Interviewer: The target is an OsmC-like protein from Gammaproteobacteria: MKASVKWTDGRQFVAEAGSGHSVVIDGPPDHGGRNTGPRPMEMLLMGMGACTSFDVLEILEKSRAPVADCVASIEAERADSVPSVFTKIHIHFTVSGQGLKEKQVKRAVELSADKYCSASIMLAKGGVEVTHSFTIVEE

The starting design is an 80-residue minibinder: SYMAQLERMKVRELRAYMRRQGASPAMIRRVLRLMRRKFRRARAAGIRDREQQRRIAQGIYNNMARYFRYVHAREHHHHQ

Computed backbone of the complex, before any changes:
Amino acid sequence: MKASVKWTDGRQFVAEAGSGHSVVIDGPPDHGGRNTGPRPMEMLLMGMGACTSFDVLEILEKSRAPVADCVASIEAERADSVPSVFTKIHIHFTVSGQGLKEKQVKRAVELSADKYCSASIMLAKGGVEVTHSFTIVEE
Amino acid sequence: SYMAQLERMKVRELRAYMRRQGASPAMIRRVLRLMRRKFRRARAAGIRDREQQRRIAQGIYNNMARYFRYVHAREHHHHQ
Repeated sequence: MKASVKWTDGRQFVAEAGSGHSVVIDGPPDHGGRNTGPRPMEMLLMGMGACTSFDVLEILEKSRAPVADCVASIEAERADSVPSVFTKIHIHFTVSGQGLKEKQVKRAVELSADKYCSASIMLAKGGVEVTHSFTIVEE
Repeated sequence: SYMAQLERMKVRELRAYMRRQGASPAMIRRVLRLMRRKFRRARAAGIRDREQQRRIAQGIYNNMARYFRYVHAREHHHHQ
């Protein structure tokens, strides 16, 4: 797996994945950025959210759950010290569909968090407190 | 906008498909409401590249068509 991150100006970068897709990364105005893209640490949260959601949806699909939608909402805390590392990350899944069972969704979230999500497991091994929750919406 | 055009095309296409499958007006309204919510989110994301917009719109269509098939089939089994 490969990626490149190329400086343009100030605190702005063009990041390219080995898959051939690109994103702009930038900093906040008060730290020399122009707010033209997500922050480096926000990219980690978005990657983690997508990684975990991948597993949740695959597990629900295999159990033939009728999922209409899945939204991961992520909140993180950072240390007051330098470096300002993540100390806590919470991921809340809102899972929508008709006839979804609580046990079914709970199992998918727990299996993703504890067994399958590489990003969550890697961060937890690094000392980050990673927690999960969910809400089911009948639709 | 271009995403709005894609939404209108995909909504029309999915409605026609669901009608051909014998879906009730209530079922069609439920599925299209979900579809429009996903398009509202896609517009809010501010993606301007037209190829990406087309891929997102097709993804939304595929997701909603698959969901419709699941819930439509389950409704028919309960009635029988």

Where do they meet?

Designer: The site centres on target residues P66 to D69, where a loop runs into a strand, along with the G97 to G99 loop and the terminal E139. Binder helix 2 faces the acidic D69 and E139, while helix 3 lies against the loops. All structures and outcomes here are computed, so each verdict reflects a predicted interface rather than an experiment.

Interviewer: Each step alters the parent sequence, the best binder so far. What happens with R41->L in helix 2 and V71->A in helix 3?

Designer: Predicted binding is greatly reduced, and the variant has no reliable placement. Binder R41 forms a salt bridge with target D69, which leucine cannot do, while binder V71 only grazes target Q98. The lost charge is the likelier cause, though the pairing leaves that open.

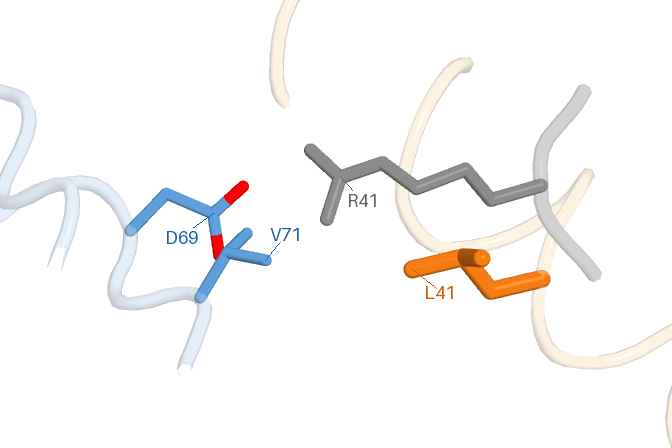
R41->L near target D69 and V71, with the old side chain gray, the new one orange and target residues blue. Each close-up shows one of several predicted models, with close polar atoms joined by dashes; the text follows the consensus of the predictions, so the two can differ.

Interviewer: And N63->Y with Y67->E, both in helix 3?

Designer: That ranks far worse. Binder N63 hardly reaches the target, but Y67 rests on target P66, V67, A68 and G97 and hydrogen-bonds to the backbone of Q98 and E139. Trading that ring for a charge may be why no dependable complex emerges.

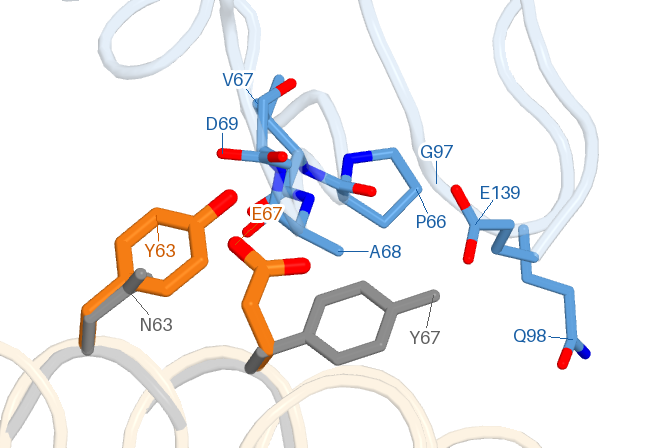
Y67->E and N63->Y, overlaid on the parent's pose, near target P66 to D69.

Interviewer: What about L34->I in helix 2?

Designer: Predicted binding is improved, and this becomes the parent sequence. Leucine touches target E139, whereas isoleucine reaches both E139 and A68. Its branch sits nearer the backbone, which may suit this space better. Elsewhere, binder V71 now settles against target Q98.

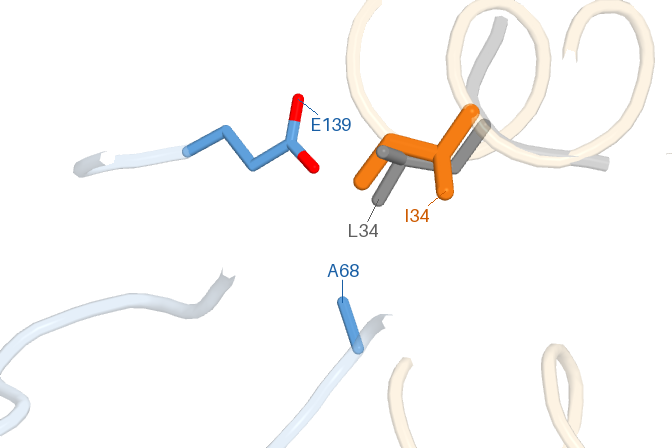
L34->I beside target A68 and E139.

Interviewer: How does I34->Q with Y67->F fare?

Designer: It ranks far lower, with no trustworthy binding geometry. Glutamine puts a polar amide where isoleucine meets target A68 and E139. Phenylalanine keeps the ring but lacks the hydroxyl that presumably bonds to the target backbone. Either replacement could be responsible.

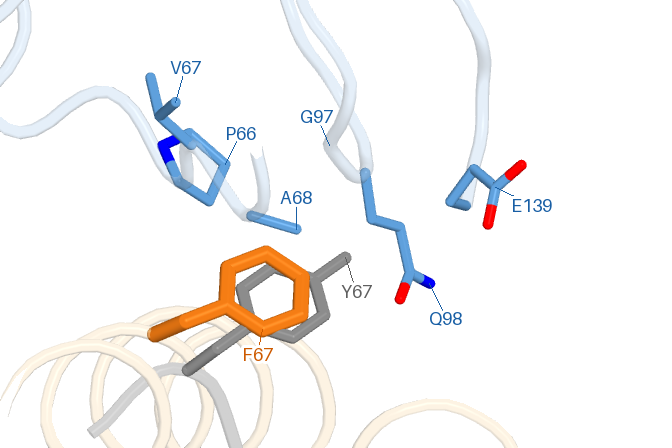
Y67->F among target P66 to A68, G97, Q98 and E139.

Interviewer: And K38->R in helix 2, with Y67->E?

Designer: Predicted binding is much weaker. Binder K38 lies against target D69, pairs with its charge and hydrogen-bonds to the A68 backbone. Arginine stays positive, so suspicion falls on losing tyrosine, but the placement is too uncertain to show whether arginine fits.

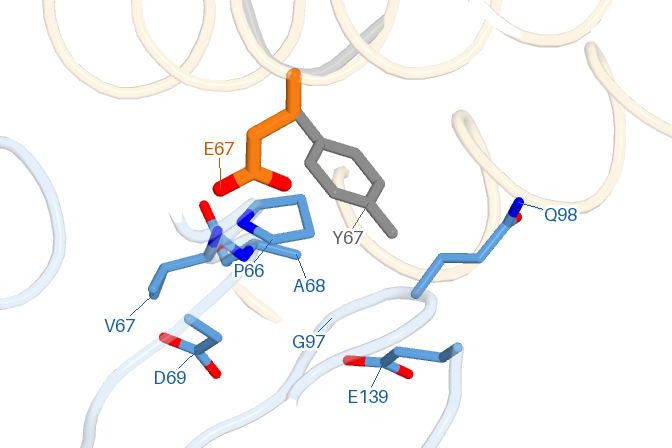
Y67->E, overlaid on the parent's pose, near target P66 to D69, Q98 and E139.

Interviewer: What does K38->S do alone?

Designer: It is predicted to impair binding severely, leaving no credible docked position. Serine is uncharged and probably too short to reach target D69 or the A68 backbone. This step shows that the lysine matters in its own right.

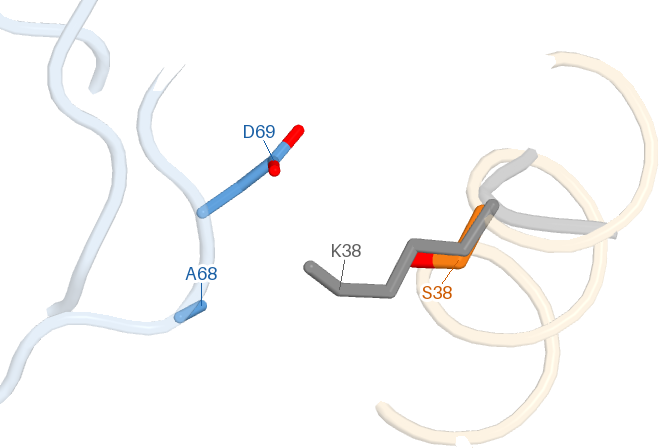
K38->S, overlaid on the parent's pose, beside target A68 and D69.

Interviewer: And Y67->E alone?

Designer: The variant ranks far worse and cannot be placed reliably. Glutamate lacks the broad ring that covers the target loops, and its charge may repel target E139. This replacement could therefore account for both earlier pairs containing it, without clearing its partners.

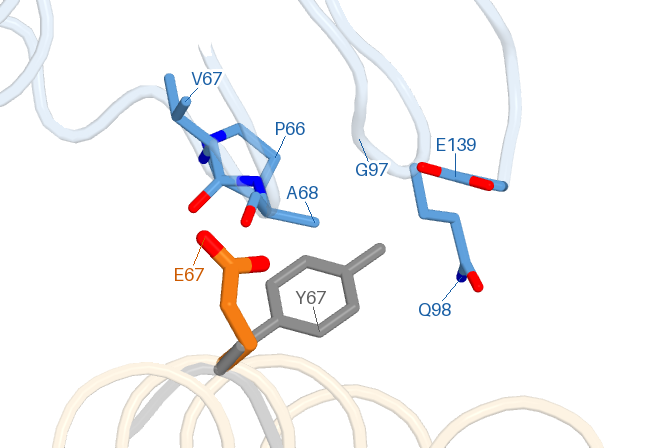
Y67->E, overlaid on the parent's pose, among target P66 to A68, G97, Q98 and E139.

Interviewer: What of R30->S with R41->W, both in helix 2?

Designer: Predicted binding is sharply reduced. Binder R30 hydrogen-bonds to target Q98 and the E139 backbone, while serine merely brushes E139. Tryptophan lies against target D69 and V71 but gives up the salt bridge. That packing apparently cannot repay the combined polar losses.

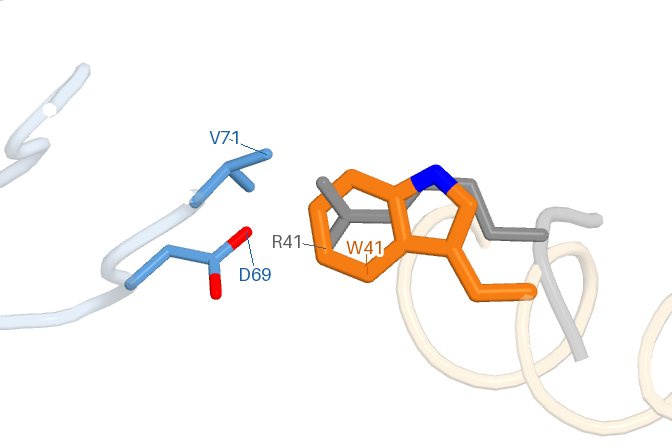
R41->W beside target D69 and V71.

Interviewer: How about K38->Y?

Designer: It ranks much lower, with no settled arrangement on the target. Tyrosine is long and can donate a hydrogen bond, but cannot form lysine's salt bridge to target D69. Together with the serine result, this suggests that the charge matters.

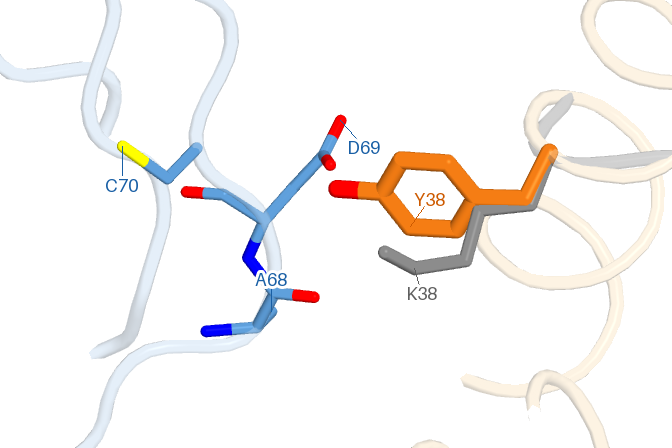
K38->Y, overlaid on the parent's pose, near target A68, D69 and C70.

Interviewer: What happens with N63->H and R66->K in helix 3?

Designer: Predicted binding is stronger, and both are carried forward. Where asparagine only skims target V67 and A68, histidine hydrogen-bonds to the V67 backbone. Binder R66 has no consistent partner, but lysine forms a salt bridge with E61 on a target helix. Each adds a contact, so neither gets sole credit.

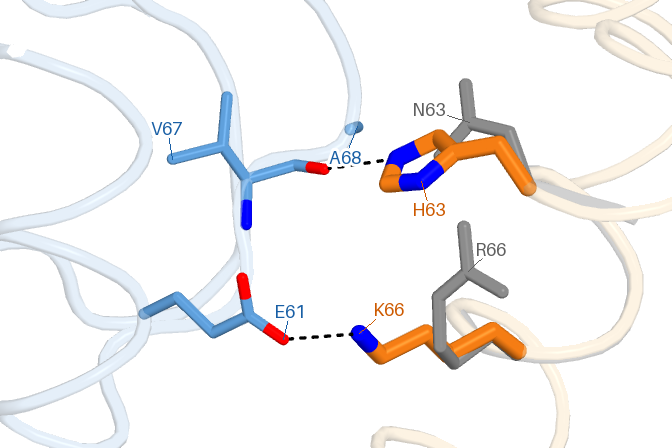
N63->H and R66->K with target E61, V67 and A68.

Interviewer: And R37->P with K38->M in helix 2?

Designer: That pair ranks far worse, and its position on the target is unresolved. Binder R37 bridges to target D69 and E139, and K38 also pairs with D69. Both charges disappear, and proline may distort the helix as well.

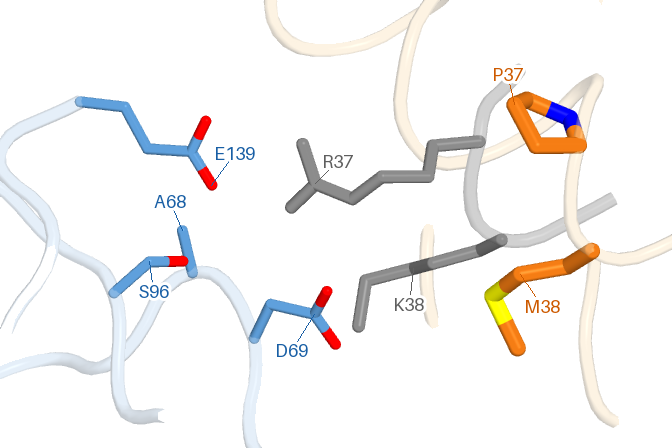
K38->M and R37->P, overlaid on the parent's pose, near target A68, D69, S96 and E139.

Interviewer: What about D49->N in a binder loop, with Y70->W in helix 3?

Designer: Predicted binding is essentially unchanged, so the parent sequence stays. Neither residue at position 49 keeps contact with the target. Tryptophan leans on target P66 just as tyrosine does, and the larger ring seems to add nothing.

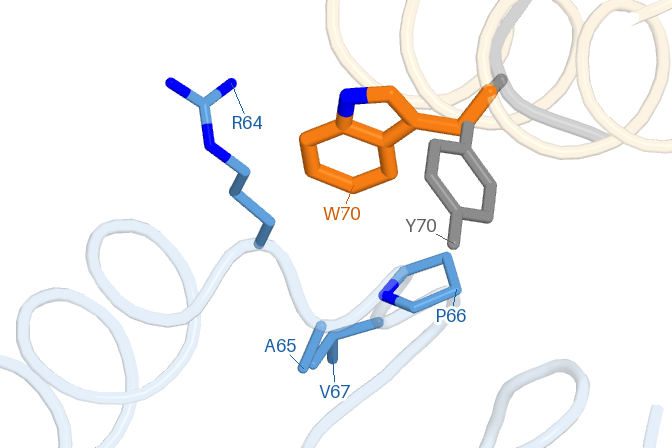
Y70->W beside target R64 to V67.

Interviewer: And A42->V in helix 2, with Y70->R?

Designer: This ranks higher and becomes the parent sequence. Arginine exchanges tyrosine's contact with target P66 for a salt bridge to E61 and a hydrogen bond to the A65 backbone. It also lies against target R64, despite their like charges. Binder H63 gains a bond to the target's A68 backbone and binder R74 meets target P66, while binder K38 loses its packing on target D69 but keeps the salt bridge. V42 has no steady target contact, though an indirect contribution remains possible.

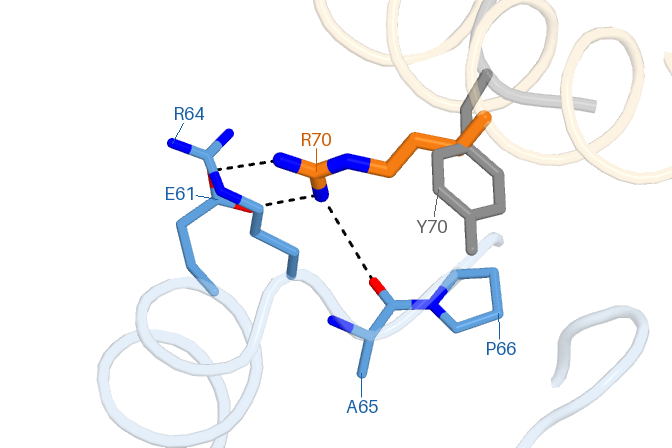
Y70->R with target E61, R64, A65 and P66.

Interviewer: How does K38->W with Y67->M do?

Designer: Predicted binding is far weaker, with no convincing complex. Tryptophan removes the charge facing target D69, and methionine offers the target loops neither a ring nor a hydroxyl. Both positions are already sensitive to single replacements, so both may contribute.

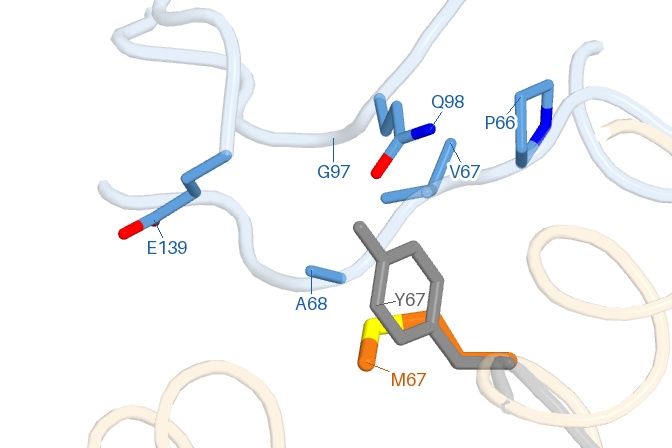
Y67->M, overlaid on the parent's pose, among target P66 to A68, G97, Q98 and E139.

Interviewer: What about M9->R in helix 1, with R70->Q?

Designer: It ranks about the same and is not kept. Position 9 makes no lasting contact either way. Glutamine gives up arginine's contacts with target E61, R64 and A65 and rests on P66. So that salt bridge looks dispensable, which cautions against crediting it for the earlier gain.

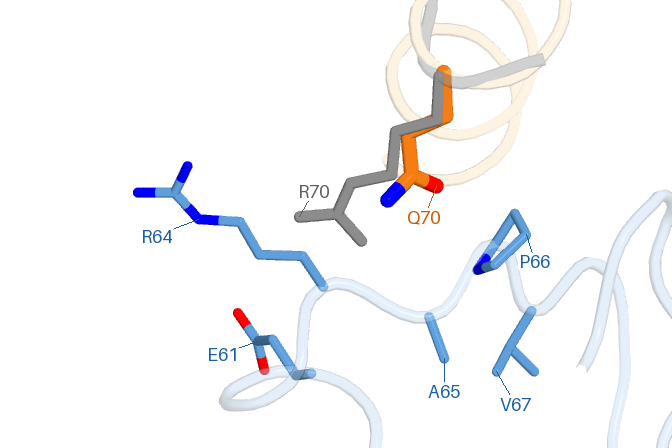
R70->Q near target E61 and R64 to V67.

Interviewer: And Y67->L with R74->V, both in helix 3?

Designer: Together they are predicted to impair binding greatly. Of tyrosine's contacts, leucine retains only target A68, and valine loses arginine's contact with target P66. Binder H63 also lets go of the target's V67 backbone, and binder R70 loses its packing on target R64 and its bond to A65, suggesting that helix 3 loosens more widely.

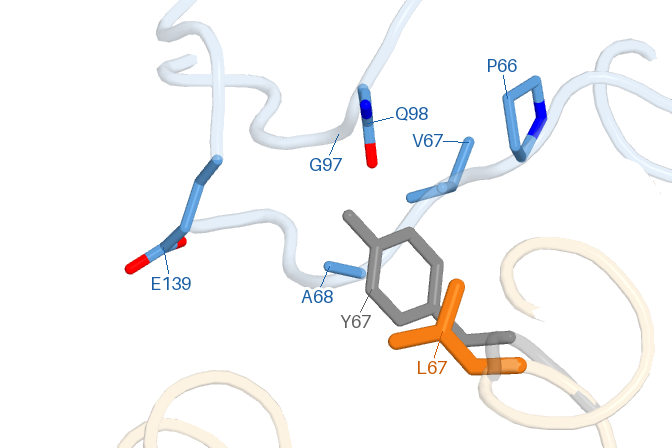
Y67->L among target P66 to A68, G97, Q98 and E139.

Interviewer: What if Y67->L comes with M27->R in helix 2?

Designer: That ranks worse, though less drastically. Arginine hydrogen-bonds to target Q98, which methionine scarcely reaches. Leucine touches target P66 and A68, but tyrosine's backbone bonds are gone, as is the bond from binder H63 to target V67. The new arginine or the retained R74 might soften the loss.

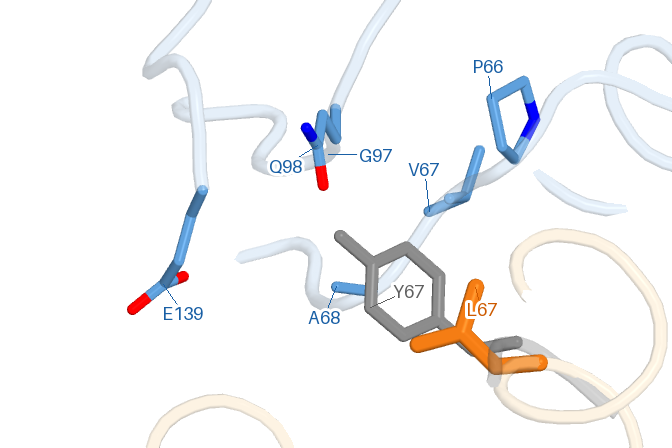
Y67->L with target P66 to A68, G97, Q98 and E139.

Interviewer: How about D49->S with R74->H?

Designer: Predicted binding holds roughly level, and the parent sequence stands. Loop position 49 still has no regular partner. Histidine drops arginine's contact with target P66, so that contact appears to count for little.

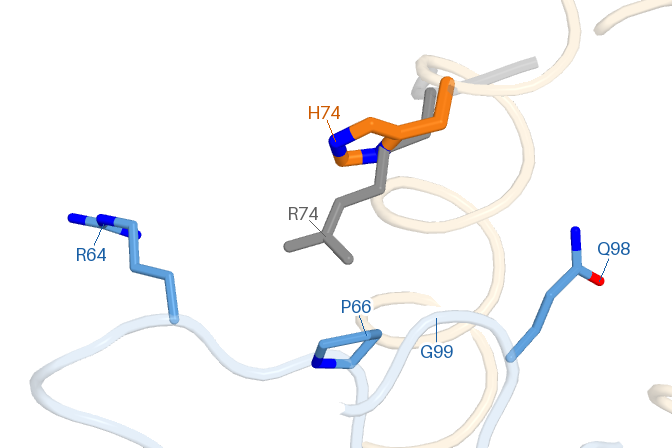
R74->H near target R64, P66, Q98 and G99.

Interviewer: And Y67->S?

Designer: Predicted binding is reduced. Serine only grazes target V67 and A68, losing tyrosine's packing and backbone bonds. Binder H63 and R70 also lose bonds to the target backbone, so the ring probably helps seat its neighbours. The drop is milder than with glutamate, perhaps because serine is neutral, although the parent sequences differ.

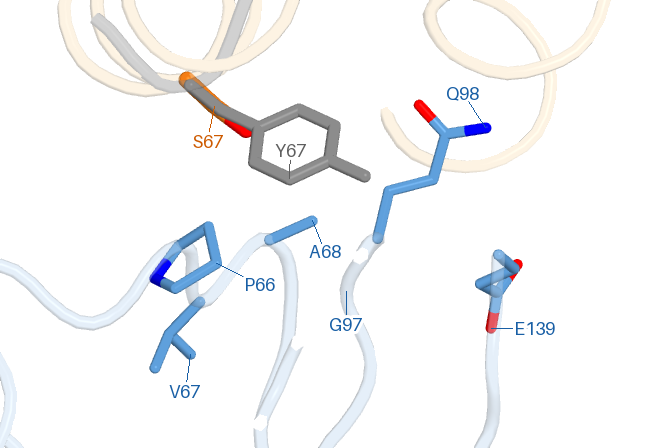
Y67->S among target P66 to A68, G97, Q98 and E139.

Interviewer: Which design ranks highest overall?

Designer: The one carrying L34->I, A42->V, N63->H, R66->K and Y70->R: SYMAQLERMKVRELRAYMRRQGASPAMIRRVLRIMRRKFRRVRAAGIRDREQQRRIAQGIYNHMAKYFRRVHAREHHHHQ

It ranks far better than the start, and its interface is predicted with confidence.

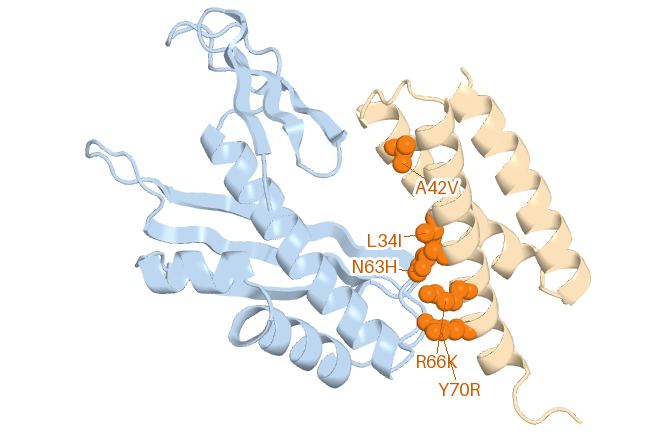
The whole final complex, with the target pale blue, the binder pale orange and side chains that differ from the start as orange spheres.

Interviewer: So what does this target want from a binder?

Designer: The predictions favor two anchors above all: tyrosine at 67, covering the target loops and bonding to their backbone, and lysine at 38, engaging target D69 and A68. Arginines at 30, 37 and 41 complement target Q98, E139 and D69, though their support comes only from paired replacements. At 34, isoleucine is preferred to leucine.

On helix 3, the predictions favor histidine at 63 together with lysine at 66, reaching the target's backbone and E61. Arginine at 70 is favored alongside valine at 42, but glutamine appears to serve about as well. Positions 9, 49 and 74 seem more tolerant.

They disfavor removing positive charge opposite target D69, even in exchange for bulky packing, and proline within helix 2 is suspect. They also argue against replacing binder Y67, especially with an acid, since every variant lacking it ranks lower.